Interviewer: A glutamate on the target's helical face draws arginine, lysine and tyrosine from the binder around it. It belongs to a tetratricopeptide repeat protein from Candidatus Microthrix sp., possibly a single domain, with this sequence: TPDAVRAHSVSLNKIGDVYRAQGDWTQAEAAYQSSLNIRERLAEQLGTPEALRDHSISLNKLSELQDLVEPGS

The starting nanobody is: QVQLVESGGGLVQAGGSLRLSCAASGSSVSRMITGWYRQAPGKQRELVATILRGGLTDYADSVKGRFTISRDNAKNTVYLQMNSLKPEDTAVYYCRHFDKRGLIYTSYWGQGTQVTVSS

Predicted structure:
Amino acid sequence: TPDAVRAHSVSLNKIGDVYRAQGDWTQAEAAYQSSLNIRERLAEQLGTPEALRDHSISLNKLSELQDLVEPGS
Amino acid sequence: QVQLVESGGGLVQAGGSLRLSCAASGSSVSRMITGWYRQAPGKQRELVATILRGGLTDYADSVKGRFTISRDNAKNTVYLQMNSLKPEDTAVYYCRHFDKRGLIYTSYWGQGTQVTVSS
């Protein structure tokens, strides 16, 4: 269900946060990438403000991590 | 290799309009998420508008109703139409493309374009 899929994306973001705090940037990125993919699908499917906000959160988490690992900005 | 060129910034009076462009090469904007960000002096960079690969858009509250993000796939360009500009909109504006290959997004920044809104 959409609620179960959303809950999975929340868990993946939390896992990413834990790995980032541990300095495991590879696993942090993998978790954030997975969460972003889920949240993009939900945002396109549902179109709700909540789904769009979730998507923006995951996008920001991924972008912040990529700036640390790939300092091209 | 994705490359981006921003343009369209400049000086404008309050209440005026500008259209920013972010032309991409190396990949199609239709498979990217594109975000427009801005950074005012002494402030952190903030996301102001996003367009998803499927075309849905989202905006920061501070620009809702005034800014419109759009995509032209034929020109491989993403636009930010900025209307009813206020002095607090003064900032360097950056586009960021999130290019998807498989299940992996890799992101790219533009060099930025200055927008200055005078009272």

How should I read the results?

Designer: Every structure and binding effect is a computed judgment of a modelled interface, not a measurement. Numbering runs sequentially along each chain, so that glutamate is target E40. Mutations are always in the binder, and each mutant is built on and compared with the incumbent, the best design so far.

Interviewer: Would you keep T57M/F98I/K100N or drop it?

Designer: Drop it; predicted binding suffers badly. In CDR3, F98 rests against target L59 and S63, while K100 hydrogen-bonds to target N37 and forms a salt bridge with E40. T57, in CDR2, only grazes target L52. The mutant has no reliable pose, so lost packing and charge are only suspects.

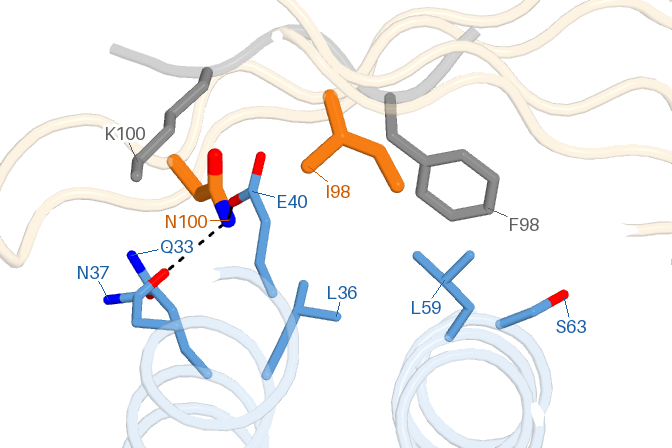
K100N and F98I near target N37, E40, L59 and S63, with old side chains gray, new ones orange and target residues blue. Only one of the repeated predictions is pictured each time, with dashes for its possible hydrogen bonds; the discussion ignores those that don't recur across predictions.

Interviewer: True or false: R53N/D58F/Y105Q would favor binding.

Designer: False; it is predicted to disfavor binding strongly. Binder R53 pairs with target E40, D58 touches target L52, and Y105 lies against target L36 while hydrogen-bonding to E40. Removing a positive charge and a ring could both hurt, but no dependable placement emerges to tell us.

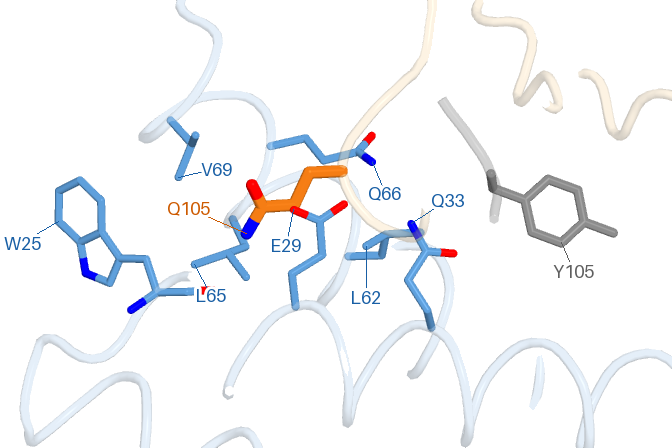
Y105Q laid onto the earlier pose, near target Q33, L62 and Q66.

Interviewer: I33S, in CDR1: good idea or bad idea?

Designer: Bad idea; predicted binding drops. Isoleucine covers target H55 and L59, and with serine the model cannot settle on a pose. A small polar side chain probably leaves that greasy patch uncovered.

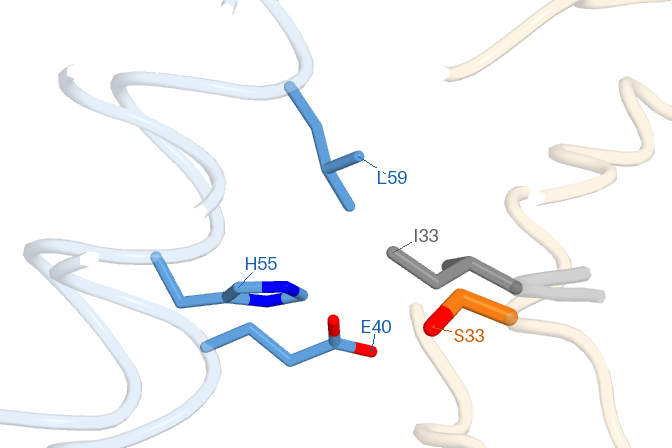
I33S beside target E40, H55 and L59.

Interviewer: Would R96I, in CDR3, bind weaker or stronger?

Designer: Stronger, by the prediction, so it becomes the incumbent. Arginine touches target S63 and forms a salt bridge with D67; isoleucine merely brushes S63. Framework W109 also loses its hydrogen bond to target D67, while framework L47 gains contact with target S56. Perhaps the shorter side chain lets the framework seat better, though the contacts don't fully explain the gain.

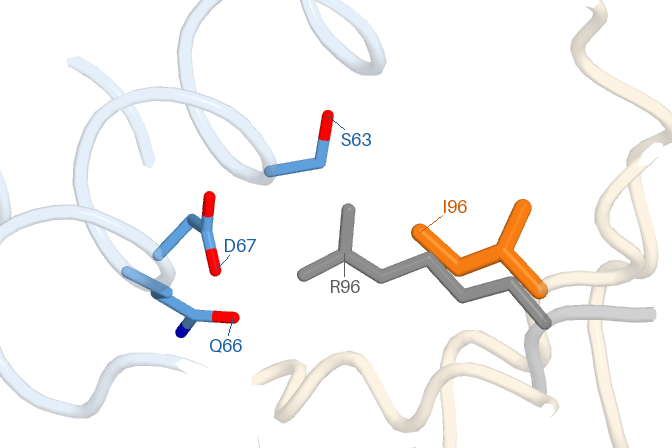
R96I near target S63, Q66 and D67.

Interviewer: Classify T57R/K100Q/Y105W: enhancing, neutral or detrimental?

Designer: Enhancing, as modelled, and the whole set carries forward. W105 keeps the backbone hydrogen bonds to target Q33 and Q66, spreads over L36 and E40, and bonds to N37 where tyrosine bonded to E40. Q100 preserves lysine's bond to target N37, and R57 has no lasting partner. Binder R53 adds a backbone bond to target E44, and W109 reaches target S63. Tryptophan's broad ring is a plausible contributor, but it isn't isolated.

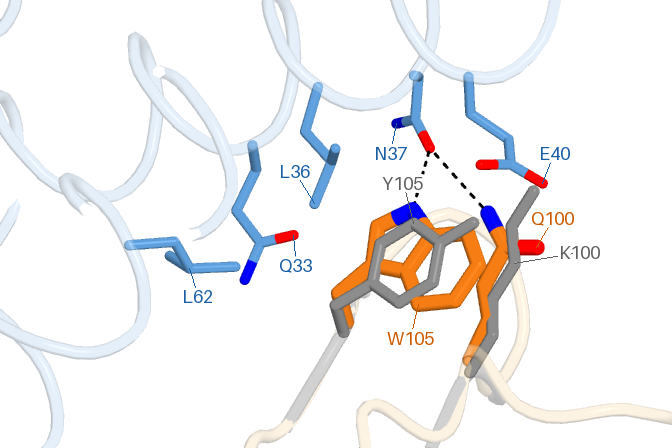
Y105W and K100Q among target Q33, L36, N37 and E40.

Interviewer: Does F98L favor binding or disfavor it?

Designer: Disfavors it, in the model. Phenylalanine spans target L59 and S63, whereas leucine reaches only L59. In this incumbent, the smaller side chain seems to give up useful coverage.

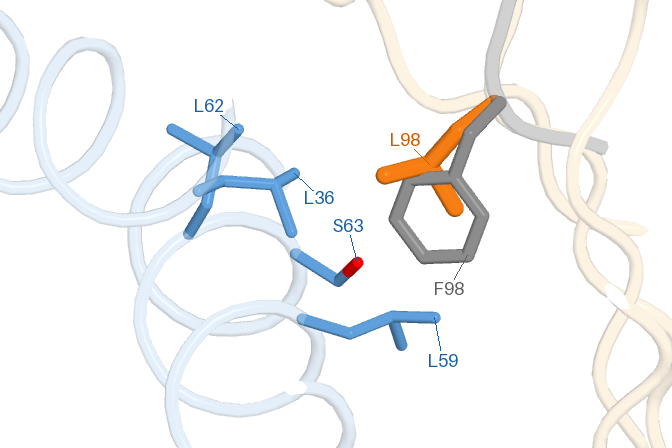
F98L beside target L59 and S63.

Interviewer: Keep or drop L52F/D58G, both in CDR2?

Designer: Drop it; computed binding falls sharply. Binder L52 fits against target E44, L52 and H55, and phenylalanine retains only the latter pair. Glycine gives up D58's contact with target L52. Binder R53 and G54 lose their backbone bonds to target E44, suggesting that the loop is displaced.

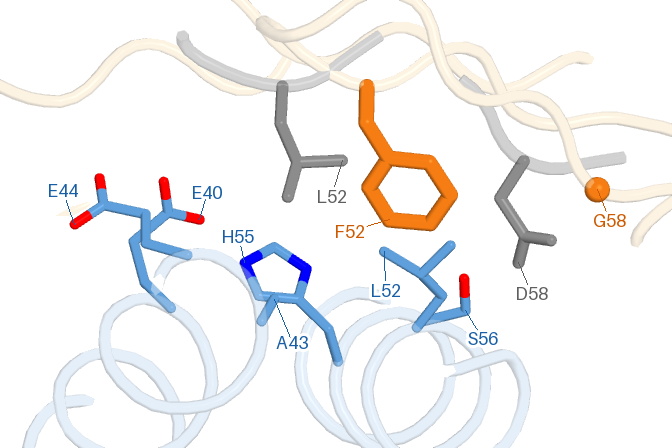
L52F and D58G near target E44, L52 and H55.

Interviewer: True or false: L52Y/R53H/D58Y would improve binding.

Designer: False; the prediction is far weaker. Y52 hydrogen-bonds to target H55 and the backbone of target L52, and Y58 lies against target L52 and R53. But histidine loses arginine's hold on target E40 and E44, and binder I33 leaves target H55 and L59. The new contacts apparently don't repay those losses.

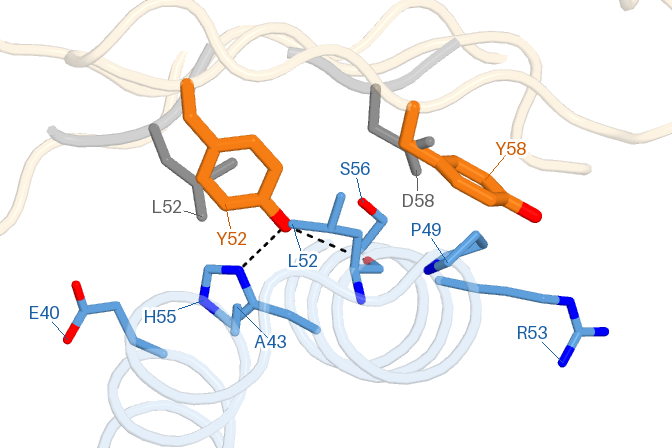
L52Y and D58Y near target L52, R53 and H55.

Interviewer: L56I/Q100V/S107Q: good idea or bad?

Designer: Bad; predicted affinity plunges. The nanobody adopts a different pose, with I56 against target Q66, V69 and E70, far from leucine's place near E44. V100 moves to target A30, Q33 and S34, and Q107 just skims Q27. Q100's bond to target N37 and S107's bonds to Q66 are gone, and they may have helped hold the original alignment.

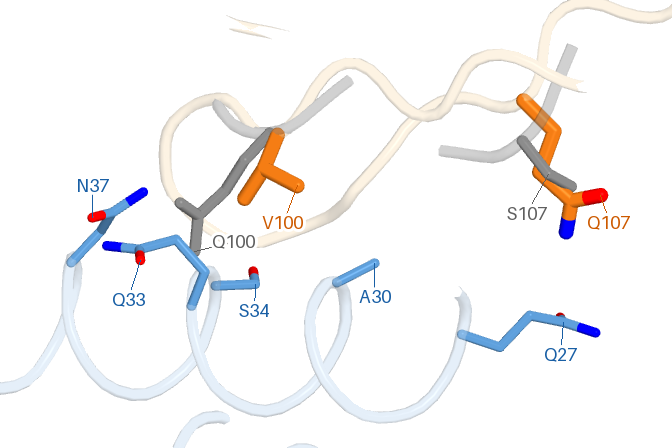
Q100V and S107Q near target Q27, A30, Q33 and S34, with the old binder laid onto the new pose.

Interviewer: Would L52Y alone bind weaker or stronger?

Designer: Much weaker, the model suggests. Tyrosine gains a hydrogen bond to target H55 and touches A43, but loses leucine's contact with E44. Binder R53 and G54 lose their backbone bonds to target E44, and I33 slips off target L59. As with phenylalanine, I infer that a ring is too bulky here.

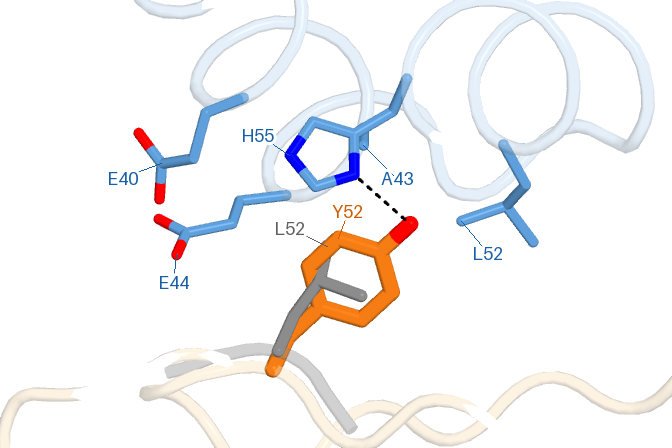
L52Y among target A43, E44, L52 and H55.

Interviewer: How would you classify R53N/G54Y?

Designer: Strongly detrimental, as computed. Binder R53 forms the salt bridge to target E40, and both positions bond to target E44 through their backbones. Asparagine has no charge, and tyrosine may crowd a turn suited to glycine. With no trustworthy pose, I can't separate those explanations.

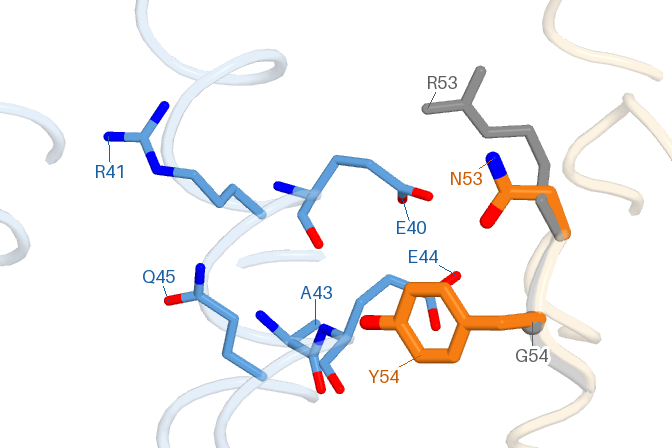
R53N and G54Y laid onto the earlier pose, near target E40 and E44.

Interviewer: Does L56A/F98Y/W105Y favor binding or disfavor it?

Designer: The prediction disfavors it heavily. Y98 stays on target L59 and hydrogen-bonds to S63, Y105 trades tryptophan's bond to target N37 for one to E40, and position 56 remains marginal. Binder S107 and W109 stop nestling against target S63. That may matter, but the contacts hardly account for so large a drop.

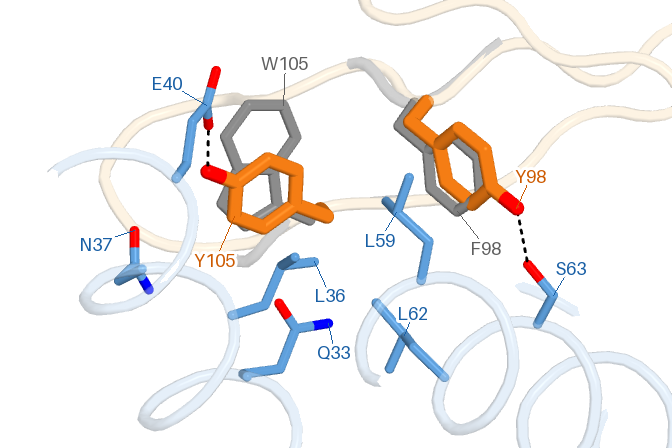
W105Y and F98Y near target N37, E40, L59 and S63.

Interviewer: Would you keep D58W?

Designer: Either way; predicted binding hardly shifts, so the incumbent stays. Tryptophan extends aspartate's contact with target L52 to S56, and binder T50 and L56 gain contact with target L59 and L52, respectively. Meanwhile, binder S107 and W109 lose their packing against target S63. The gains and losses seem to cancel.

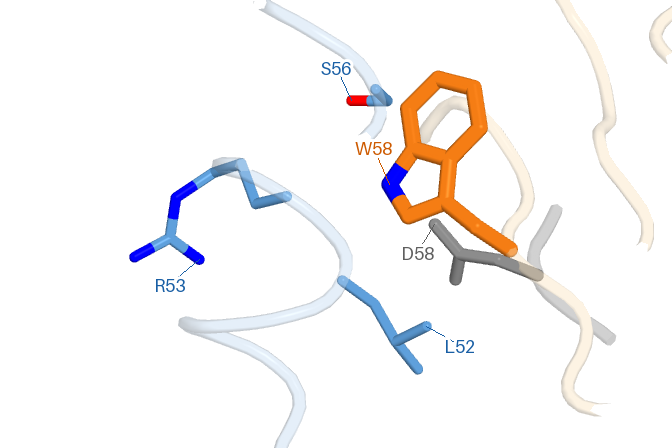
D58W near target L52, R53 and S56.

Interviewer: True or false: R57I/F98H/T106N would favor binding.

Designer: False; modelled binding is far poorer. Histidine keeps target L59 but loses S63, while I57 and N106 make only glancing contacts. Binder Y37 loses its hydrogen bond to target N60, and binder R53 its backbone bond to target E44. A polar ring may suit L59 poorly, though that is untested alone.

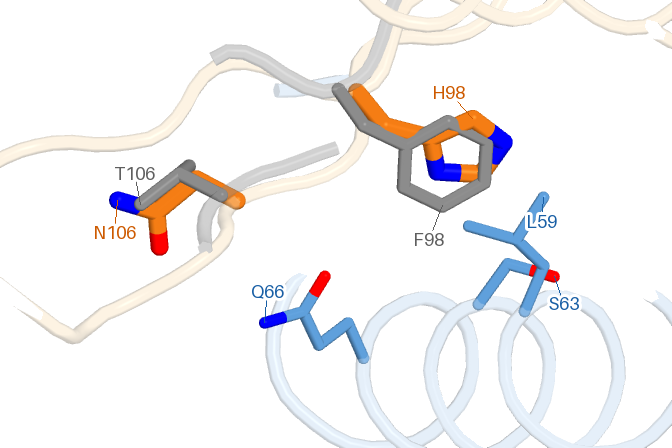
F98H and T106N near target L59, S63 and Q66.

Interviewer: D58W/F98L/W105Q: good idea or bad?

Designer: Bad; expected binding falls steeply, and no convincing complex forms. The incumbent's F98 and W105 cover target L59, S63, L36 and E40, and this mutant removes both rings. Glutamine probably cannot replace tryptophan's broad surface.

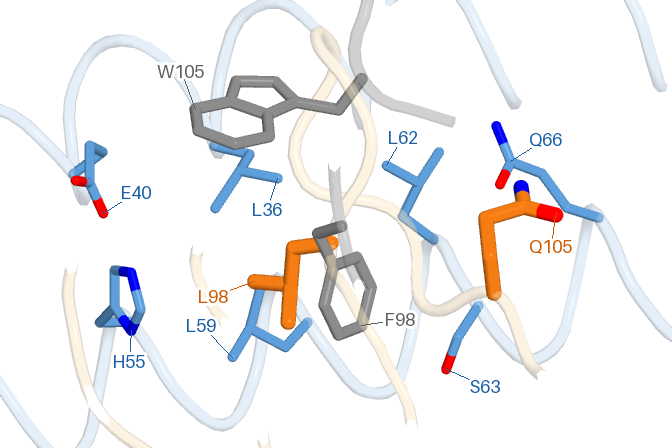
W105Q and F98L laid onto the earlier pose, near target L36, E40 and L59.

Interviewer: Would F98L/Q100R/W105Y bind weaker or stronger?

Designer: Weaker, as predicted. R100 keeps the bond to target N37 and adds a salt bridge to E40, which Y105 also bonds to. However, L98 misses target S63, W109 loses it too, and binder I33 leaves target L59. Extra polar pairing apparently fails to offset thinner packing.

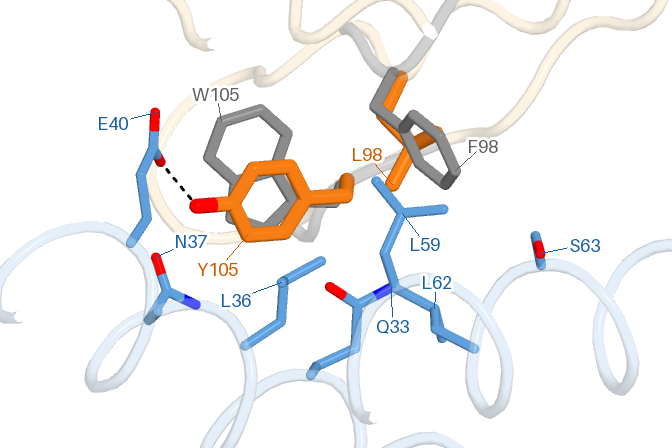
W105Y and F98L near target L36, E40, L59 and S63.

Interviewer: And D58W/F98L: enhancing, neutral or detrimental?

Designer: Enhancing, by the computation, and this is the new incumbent. W58 covers target L52 and S56, and L98 retains target L59. Binder L47 gains target L59 and binder L56 gains target L52, although binder R53 loses its backbone bond to target E44. Alone, D58W is neutral and F98L harmful, so perhaps together they permit a slightly different seating. This mutant also differs from D58W/F98L/W105Q only at 105, which pins that predicted collapse on W105Q.

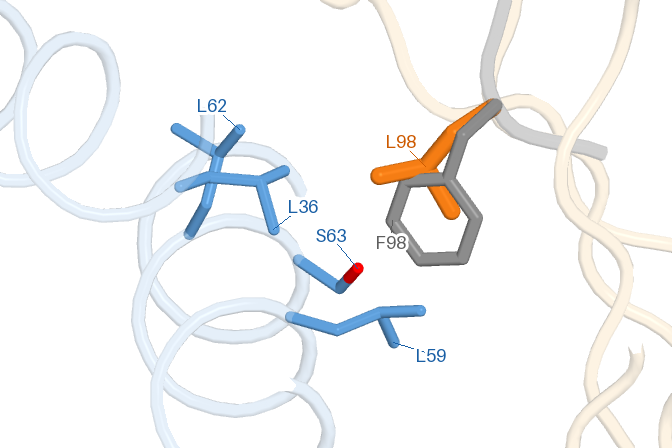
F98L near target L36, L59, L62 and S63.

Interviewer: Does W58G/W105F favor binding or disfavor it?

Designer: Disfavors it greatly, in the prediction. Glycine gives up target S56 and scarcely reaches target L52. F105 keeps the backbone bonds and target L36, but loses contact with E40 and cannot hydrogen-bond to N37. Binder L47 and W109 also lose target L59 and S63, respectively. Either lost tryptophan could be responsible.

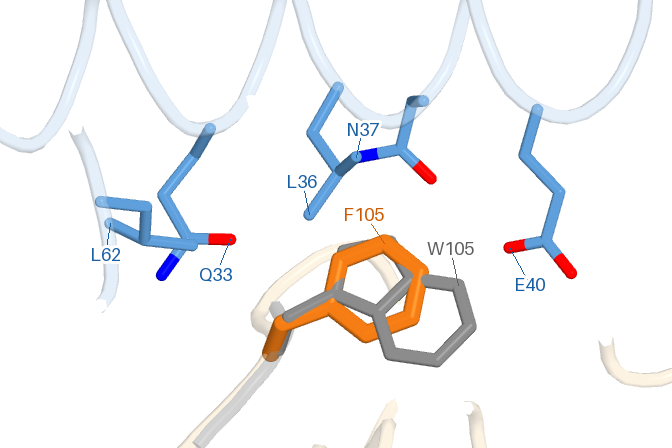
W105F among target Q33, L36, N37 and E40.

Interviewer: Which design comes out best overall?

Designer: The one carrying T57R/D58W/R96I/F98L/K100Q/Y105W. It is predicted to bind far better than the start, with a confidently modelled interface. Its sequence is: QVQLVESGGGLVQAGGSLRLSCAASGSSVSRMITGWYRQAPGKQRELVATILRGGLRWYADSVKGRFTISRDNAKNTVYLQMNSLKPEDTAVYYCIHLDQRGLIWTSYWGQGTQVTVSS

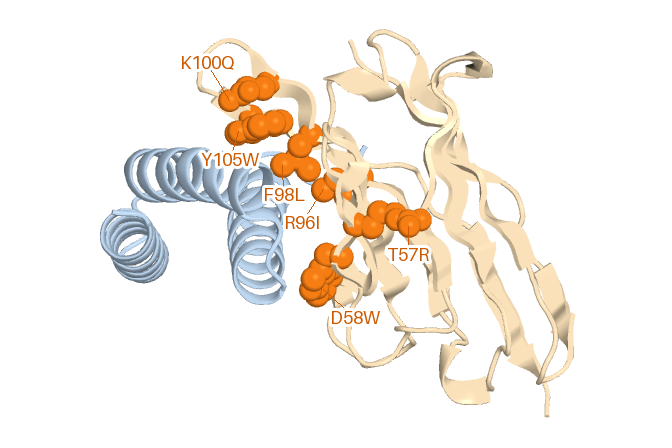
The final complex, with the target pale blue, the binder pale orange and side chains that differ from the start as orange spheres.

Interviewer: So what does this target want from a binder?

Designer: The predictions favor nonpolar cover along its helices, edged with hydrogen bonds. Binder I33 covers target H55 and L59, and a compact leucine at binder 52 fits against target E44, L52 and H55. Tryptophan at 105 lies over target L36 and E40 and bonds to N37. Tryptophan at 58, against target L52 and S56, is favored together with leucine at 98, against L59. Isoleucine beats arginine at 96, despite the lost salt bridge.

Around these, the best design keeps binder R53 paired with target E40, G54 bonded to target E44, Q100 to target N37 and S107 to target Q66, although none is tested alone. Framework Y37, R45, L47 and W109 meet the target stretch from S56 to D67.

The predictions argue against rings at binder 52, serine at 33, glutamine at 105, and leucine at 98 without W58. They also discourage adding a hydrogen bond or salt bridge at the expense of neighboring packing.